# Designing a nanobody against the XerD core-binding domain

The target is the core-binding domain of the tyrosine recombinase XerD from Chlamydia trachomatis serovar D: LFHKRLIEQFTIFLSVDRGISPLSVQAYCQDVLLFLQRASIEATDRINQESVFLFVEKCHKAKESETTLARRLIALKVFFHFLK

The starting binder is a nanobody (VHH) of 125 residues: QVQLQESGGGLVQAGGSLRLSCAASGGTFNTYNMGWFRQAPGKEREFVAASDVLGIFTYYADSVRGRFTISRDNAKNTVYLEMNSLKPEDTAVYYCAALPLTGPFNLDPGAFDFWGQGTQVTVSS

Computed backbone of the complex, before any changes:
């Protein structure tokens, strides 16, 4: 429920405030959802540098390429701006 | 690995309704975008509908928009296709398919990693 509600708000931000296309919105939301899942985030006050380090560790453990990780981190930077 | 099993197919008169279900097991359902595809005899498999992991975004082929509704119940690991105002041209084997969250979002059948065995829908005039 927390993940869905937060992602819904993020989609509005991307679509309305940034004018990003629907397919790009889906791609950003997919990366952010993966972050929330892998870092076990259940509240916004748990989003910090430690949670990002855990996410990166989990991506490496899943043997994802550096190119894939870089794209996911770009999505997280946009998400973190939204959270401010 | 997720395993998918469709149910709810059958014979129905034109103008009727059916609800297809796709039960997922053997994997984490909440990490998959889910889609429905169909294949009529002698034709290529075609996209019907899709739902993202959270059920926030839904997508439909133009031929079914307004008549079919995709939904998912993550607590039951199940995705549904409610089919209304059925036409004979909807006759096909319907397949449920899963697209992992870790890959690019893509509605081409080649992007989906896991497939059910299909359920037959036959619409008579």

The site is mostly helical. It includes the target's hydrophobic Ile7, Val25, Leu33 and Leu34 alongside its polar Gln26, Gln30, Gln37 and Arg72, and all three binding loops (CDRs) of the nanobody reach it. Numbering runs sequentially along each chain and follows no antibody scheme.

All structures and binding outcomes here are computed predictions, with nothing measured. Each design mutates the reference, meaning the best binder so far, and its mutations carry forward only if it becomes the new reference.

## CDR1 and CDR2 against the helices

Is the design with Asn30 to Ser and Ile56 to Val predicted to bind less well than the reference?

Result: Yes, less well. In the reference, Asn30 in CDR1 makes a backbone hydrogen bond to target Gln37, and Ile56 in CDR2 rests against target Lys4, Ile7 and Glu8. With both side chains shortened, no reliable placement emerges, and this design cannot separate the two effects.

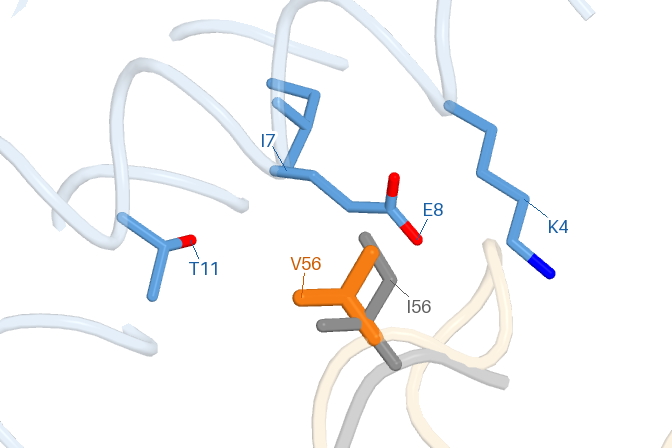
Ile56 to Val is shown near target Lys4, Ile7, Glu8 and Thr11, with the old side chain gray, the new one orange and target residues blue. Dashes in these pictures mark polar contacts in a single prediction; only those that persist from model to model count as bonds in the text.

What is the expected affinity change for Phe57 to Ile?

Result: A decrease. The CDR2 ring of Phe57 lies against target Thr11 and Val25. Isoleucine is also hydrophobic, but its branched shape may fit poorly where a flat ring sits. Its own contacts are uncertain.

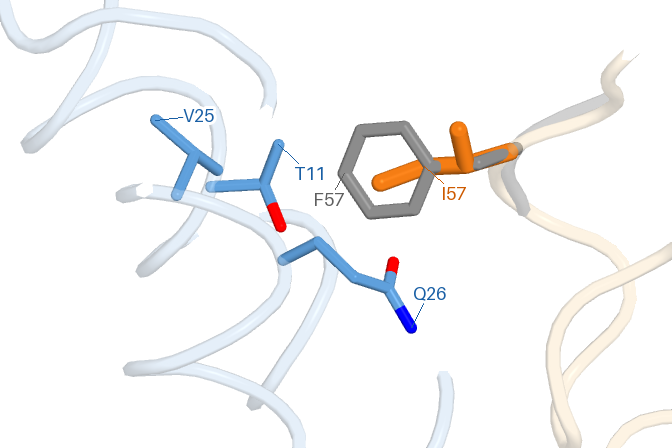
Phe57 to Ile is shown with target Thr11, Val25 and Gln26.

Is the binder predicted to bind better with Val53 to Asp and Tyr59 to Asn?

Result: No, worse. Both sit in CDR2, where Val53 leans on target Leu33 and Tyr59 only grazes target Gln26. A charge beside leucine is plausibly costly, but the modelled complex is unreliable and either mutation could be responsible.

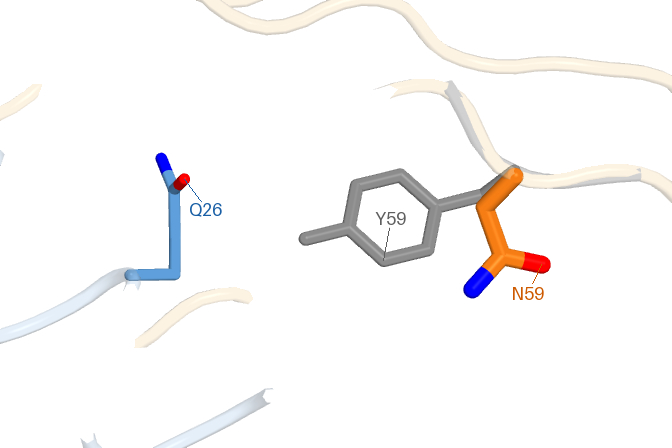
Tyr59 to Asn is overlaid on the earlier design's pose beside target Gln26.

## CDR3 and the hydrophobic residues of CDR2

Which direction does predicted binding move with Thr102 to Ser?

Result: Downward. Thr102 in CDR3 touches target Leu34 and hydrogen-bonds through its backbone to target Arg72. Serine lacks a methyl group, which might weaken the leucine contact in this binder, though no dependable structure confirms that.

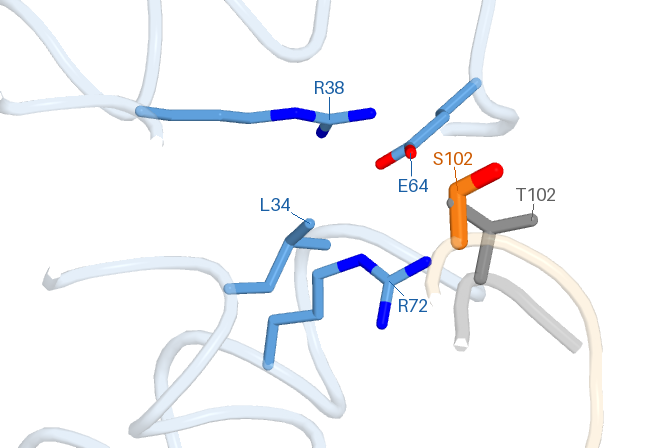
Thr102 to Ser is shown with target Leu34, Arg38, Glu64 and Arg72.

Is the Leu54 to Gly design expected to bind less well than the reference?

Result: Yes, less well. Leu54 in CDR2 nestles among target Lys4, Ile7 and Leu33. Glycine removes the side chain and makes the backbone more flexible, either of which could explain why the binder finds no convincing position.

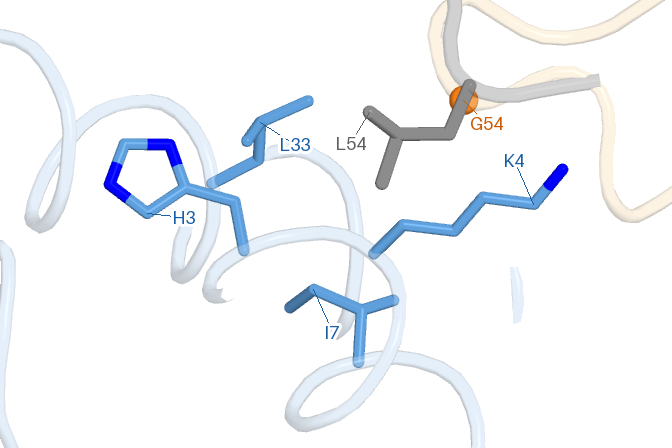
Leu54 to Gly is overlaid on the earlier design's pose near target His3, Lys4, Ile7 and Leu33.

What is the expected affinity change for Tyr59 to Leu with Phe105 to Asn?

Result: A decrease. Both original rings face target Gln26, with Tyr59 brushing it and Phe105 in CDR3 pressing against it. Losing that aromatic cover may matter, but the new arrangement is unresolved and neither mutation is isolated.

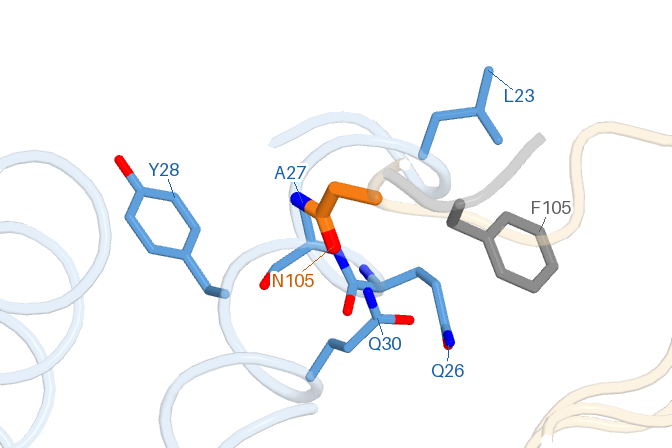
Phe105 to Asn is overlaid on the earlier design's pose near target Leu23, Gln26, Ala27, Tyr28 and Gln30.

## Around the target's glutamines

Does the binder bind better with Thr31 to Asp, according to the prediction?

Result: No, worse. Thr31 in CDR1 makes only glancing contact with target Gln37, and the aspartate design has no trustworthy placement. So slight a contact does not explain the loss.

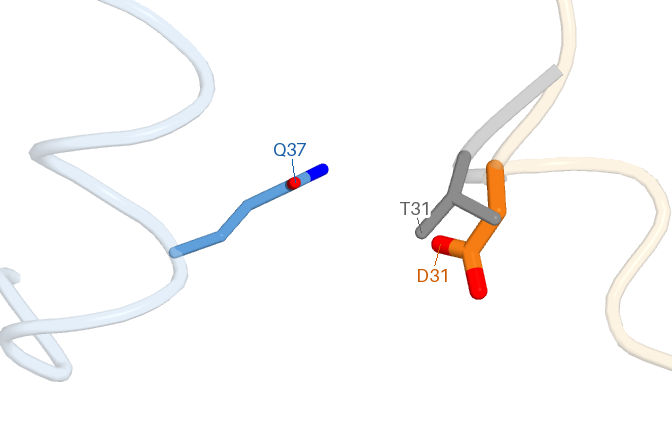
Thr31 to Asp is shown beside target Gln37.

Which direction does modelled binding move with Phe57 to Leu and Phe105 to Arg?

Result: Downward. The design gives up one ring on target Thr11 and Val25 and another on target Gln26. Neither replacement offers an aromatic face, a possible cause, but their contacts and separate effects remain unknown.

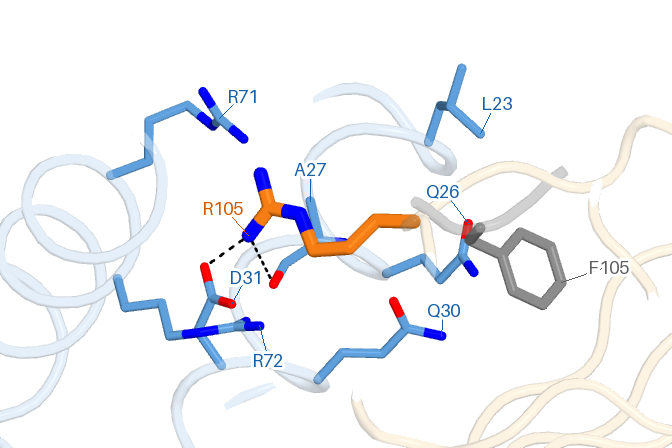
Phe105 to Arg is shown near target Gln26, Gln30, Asp31, Arg71 and Arg72.

Is the design with Pro100 to Leu and Leu101 to Gln predicted to bind less well than the reference?

Result: Yes, less well. In CDR3, Pro100 has no lasting target contact, while Leu101 lies against target Gln30, Leu33 and Leu34 and makes a backbone hydrogen bond to that glutamine. The binder no longer settles into a clear position. A polar group may suit the leucines poorly, or the loop may need proline's stiffness.

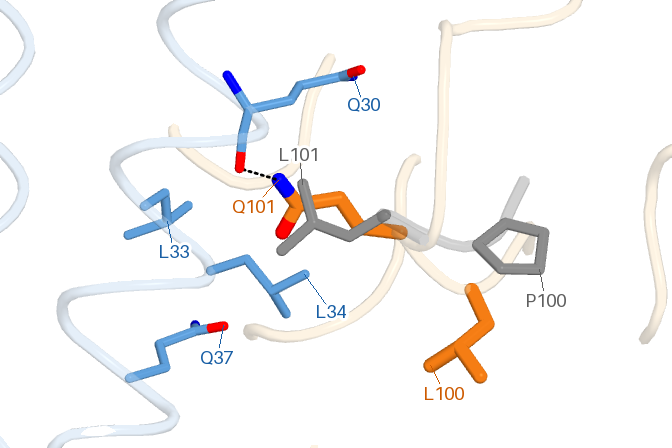
Leu101 to Gln and Pro100 to Leu are shown with target Gln30, Leu33, Leu34 and Gln37.

What is the expected affinity change for Asn30 to Ser alone?

Result: A decrease. Serine could in principle keep the backbone hydrogen bond to target Gln37, yet the modelled complex is unreliable. Asparagine may help shape CDR1, but the contacts give no direct explanation.

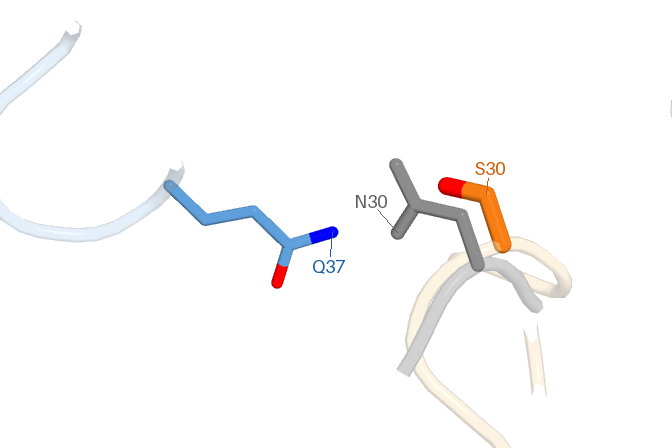
Asn30 to Ser is shown beside target Gln37.

## CDR2 from target Lys4 to Gln26

Is the binder predicted to bind better with Leu54 to Val and Phe105 to Met?

Result: No, worse. Both replacements stay hydrophobic, but valine has less reach toward target Lys4, Ile7 and Leu33, and methionine offers target Gln26 no ring. With the placement in doubt, either could account for the loss.

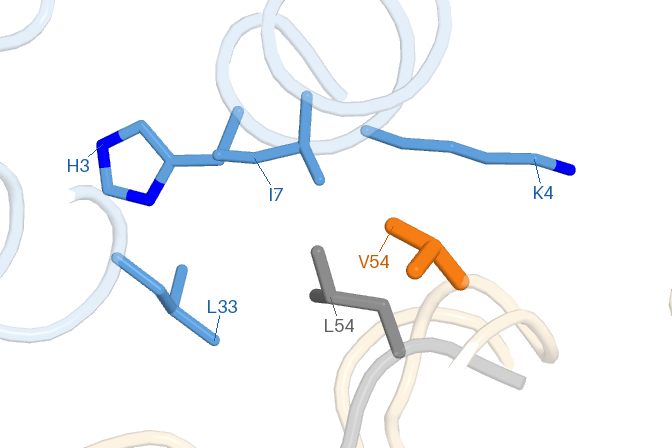
Leu54 to Val is shown with target His3, Lys4, Ile7 and Leu33.

Which direction does predicted binding move with Asp52 to Gly and Leu54 to Tyr?

Result: Downward. Asp52 in CDR2 only skims target Gln26, and this design yields no credible binding position. Tyrosine may crowd the space leucine fills beside target Ile7 and Leu33, or glycine may loosen the loop.

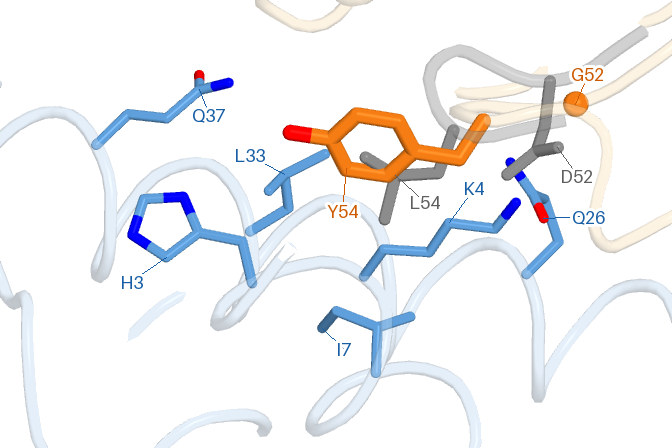
Leu54 to Tyr and Asp52 to Gly are shown with target His3, Lys4, Ile7, Gln26, Leu33 and Gln37.

Is the Tyr59 to His design expected to bind less well than the reference?

Result: No, it is predicted to bind far better. Where tyrosine only grazes target Gln26, histidine forms a hydrogen bond with it, and the binder's Phe57 gains contact with target Cys29. The smaller ring probably sets a nitrogen at a suitable distance from the glutamine amide. The earlier asparagine and leucine came with other mutations, so they make no clean comparison. This design becomes the reference.

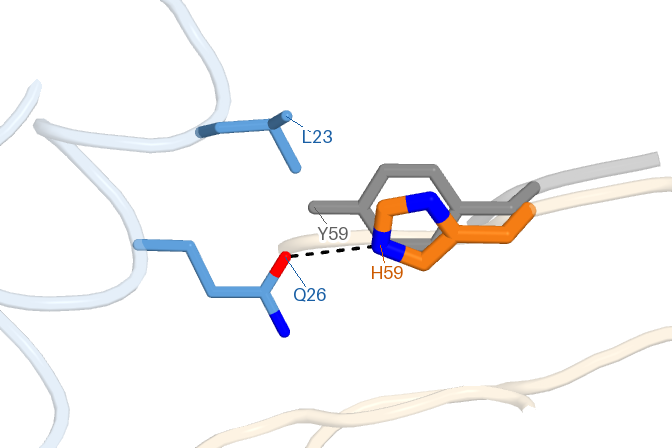
Tyr59 to His is shown with target Leu23 and Gln26.

What is the expected affinity change for Ile56 to Val on this reference?

Result: A decrease. Isoleucine reaches target Lys4, Ile7 and Glu8, whereas valine keeps only Lys4. One extra carbon appears to be what lets the side chain span this stretch of helix.

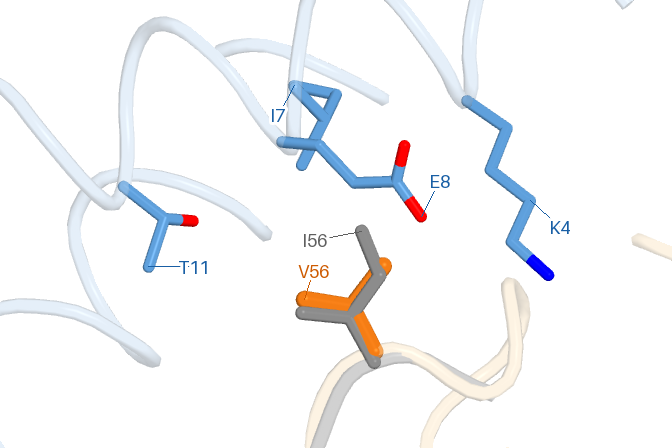
Ile56 to Val is shown with target Lys4, Ile7, Glu8 and Thr11.

## The loops along target Val25 to Leu34

Is the binder predicted to bind better with Thr102 to Ser and Gly103 to Lys?

Result: Yes, better. Ser102 keeps the backbone hydrogen bond to target Arg72 but loses contact with target Leu34. Lys103 hardly reaches target Gln30, and the backbone hydrogen bonds to that glutamine from binder positions 101 and 103 both disappear. These losses do not explain the gain. Serine alone fares worse in the starting binder and lysine is never tested alone, so the credit stays with the pair. Both carry forward in the new reference.

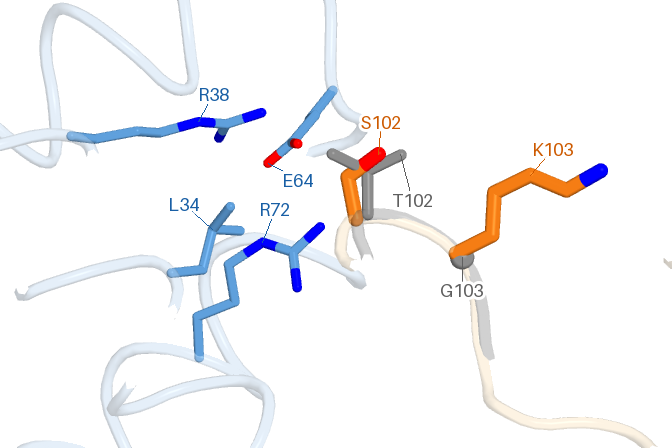
Thr102 to Ser and Gly103 to Lys are shown with target Leu34, Arg38, Glu64 and Arg72.

Which direction does modelled binding move with Asn33 to Gly and Leu101 to Ile?

Result: Steeply downward. Glycine loses the hydrogen bond from Asn33 in CDR1 to target Gln30. Ile101 still meets target Leu33 and Leu34 but also lets go of Gln30, and the binder's Phe57 slips off target Thr11. Leaving the glutamine without these partners is a likely cause, though the two mutations cannot be separated.

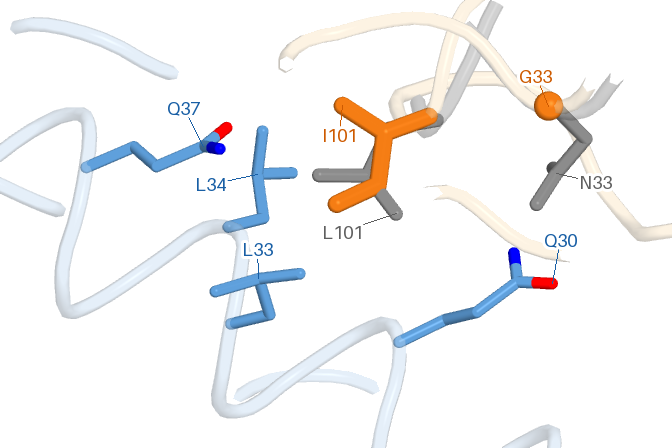
Leu101 to Ile and Asn33 to Gly are shown with target Gln30, Leu33, Leu34 and Gln37.

Is Phe57 to Ile predicted to bind less well than the current reference?

Result: Yes, far less well. Isoleucine touches the same target residues as the ring does: Thr11, Val25, Gln26 and Cys29. Elsewhere, binder Asn33 gains a hydrogen bond to target Gln26, and His59 gains contact with target Pro22 and Leu23. However, Asn30 loses its backbone hydrogen bond to target Gln37, and Leu54 loses both its packing and a backbone hydrogen bond with target Lys4. The binder seems to shift toward one end of the site, suggesting that the ring helps seat the whole interface.

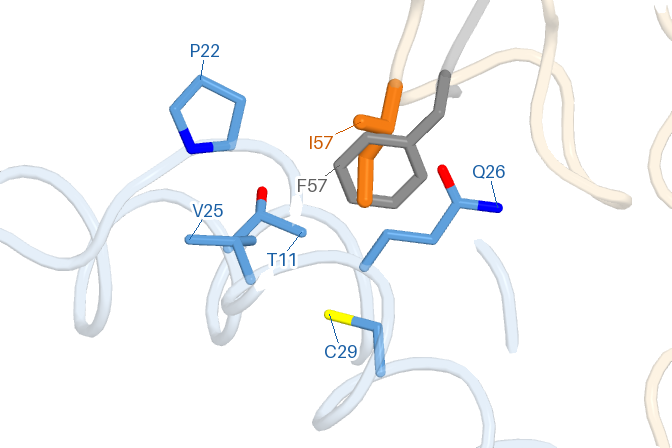
Phe57 to Ile is shown with target Thr11, Pro22, Val25, Gln26 and Cys29.

What is the expected affinity change for Ser102 to Asp?

Result: None to speak of. Aspartate keeps the backbone hydrogen bond to target Arg72, touches target Leu34 and forms a salt bridge with target Arg38. It also lies near the negative charge of target Glu64, so attraction and repulsion may cancel. The reference keeps serine.

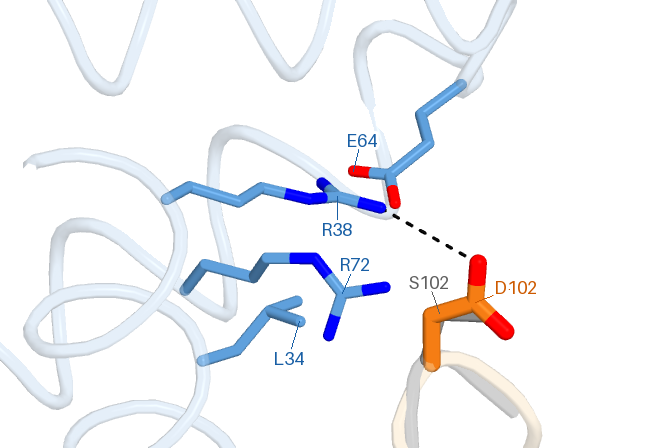
Ser102 to Asp is shown with target Leu34, Arg38, Glu64 and Arg72.

## What this target wants

The best design overall carries Tyr59 to His, Thr102 to Ser and Gly103 to Lys: QVQLQESGGGLVQAGGSLRLSCAASGGTFNTYNMGWFRQAPGKEREFVAASDVLGIFTHYADSVRGRFTISRDNAKNTVYLEMNSLKPEDTAVYYCAALPLSKPFNLDPGAFDFWGQGTQVTVSS

Its interface is modelled with confidence, and it is predicted to bind far better than the starting nanobody.

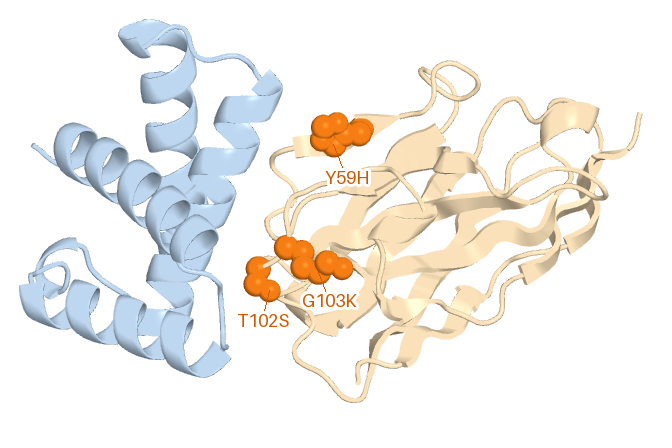
The final complex shows the target in pale blue, the binder in pale orange and the side chains that differ from the start as orange spheres.

The predictions favor a closely fitted hydrophobic CDR2. Leu54 and Ile56 cover the target helix around Lys4 and Ile7, Val53 meets target Leu33, and the ring of Phe57 spans target Thr11, Val25, Gln26 and Cys29. In CDR3, they favor keeping Leu101 on target Gln30, Leu33 and Leu34, and Phe105 on target Gln26, although the evidence for positions 53, 101 and 105 comes only from paired mutations.

The target's glutamines appear to want well-placed hydrogen-bond partners: the binder's His59 for Gln26, its Asn33 for Gln30 and its Asn30 backbone for Gln37. His59 gives the clearest predicted gain from a single mutation. Binder position 102 holds target Arg72 through its backbone, and with Lys103 alongside, serine and aspartate serve about equally well.

The predictions argue against shrinking binder Leu54 or Ile56, replacing the Phe57 ring with an aliphatic side chain, and introducing Ser30 or Asp31 in CDR1. They also caution against counting on a salt bridge to target Arg38 when the added charge sits close to target Glu64.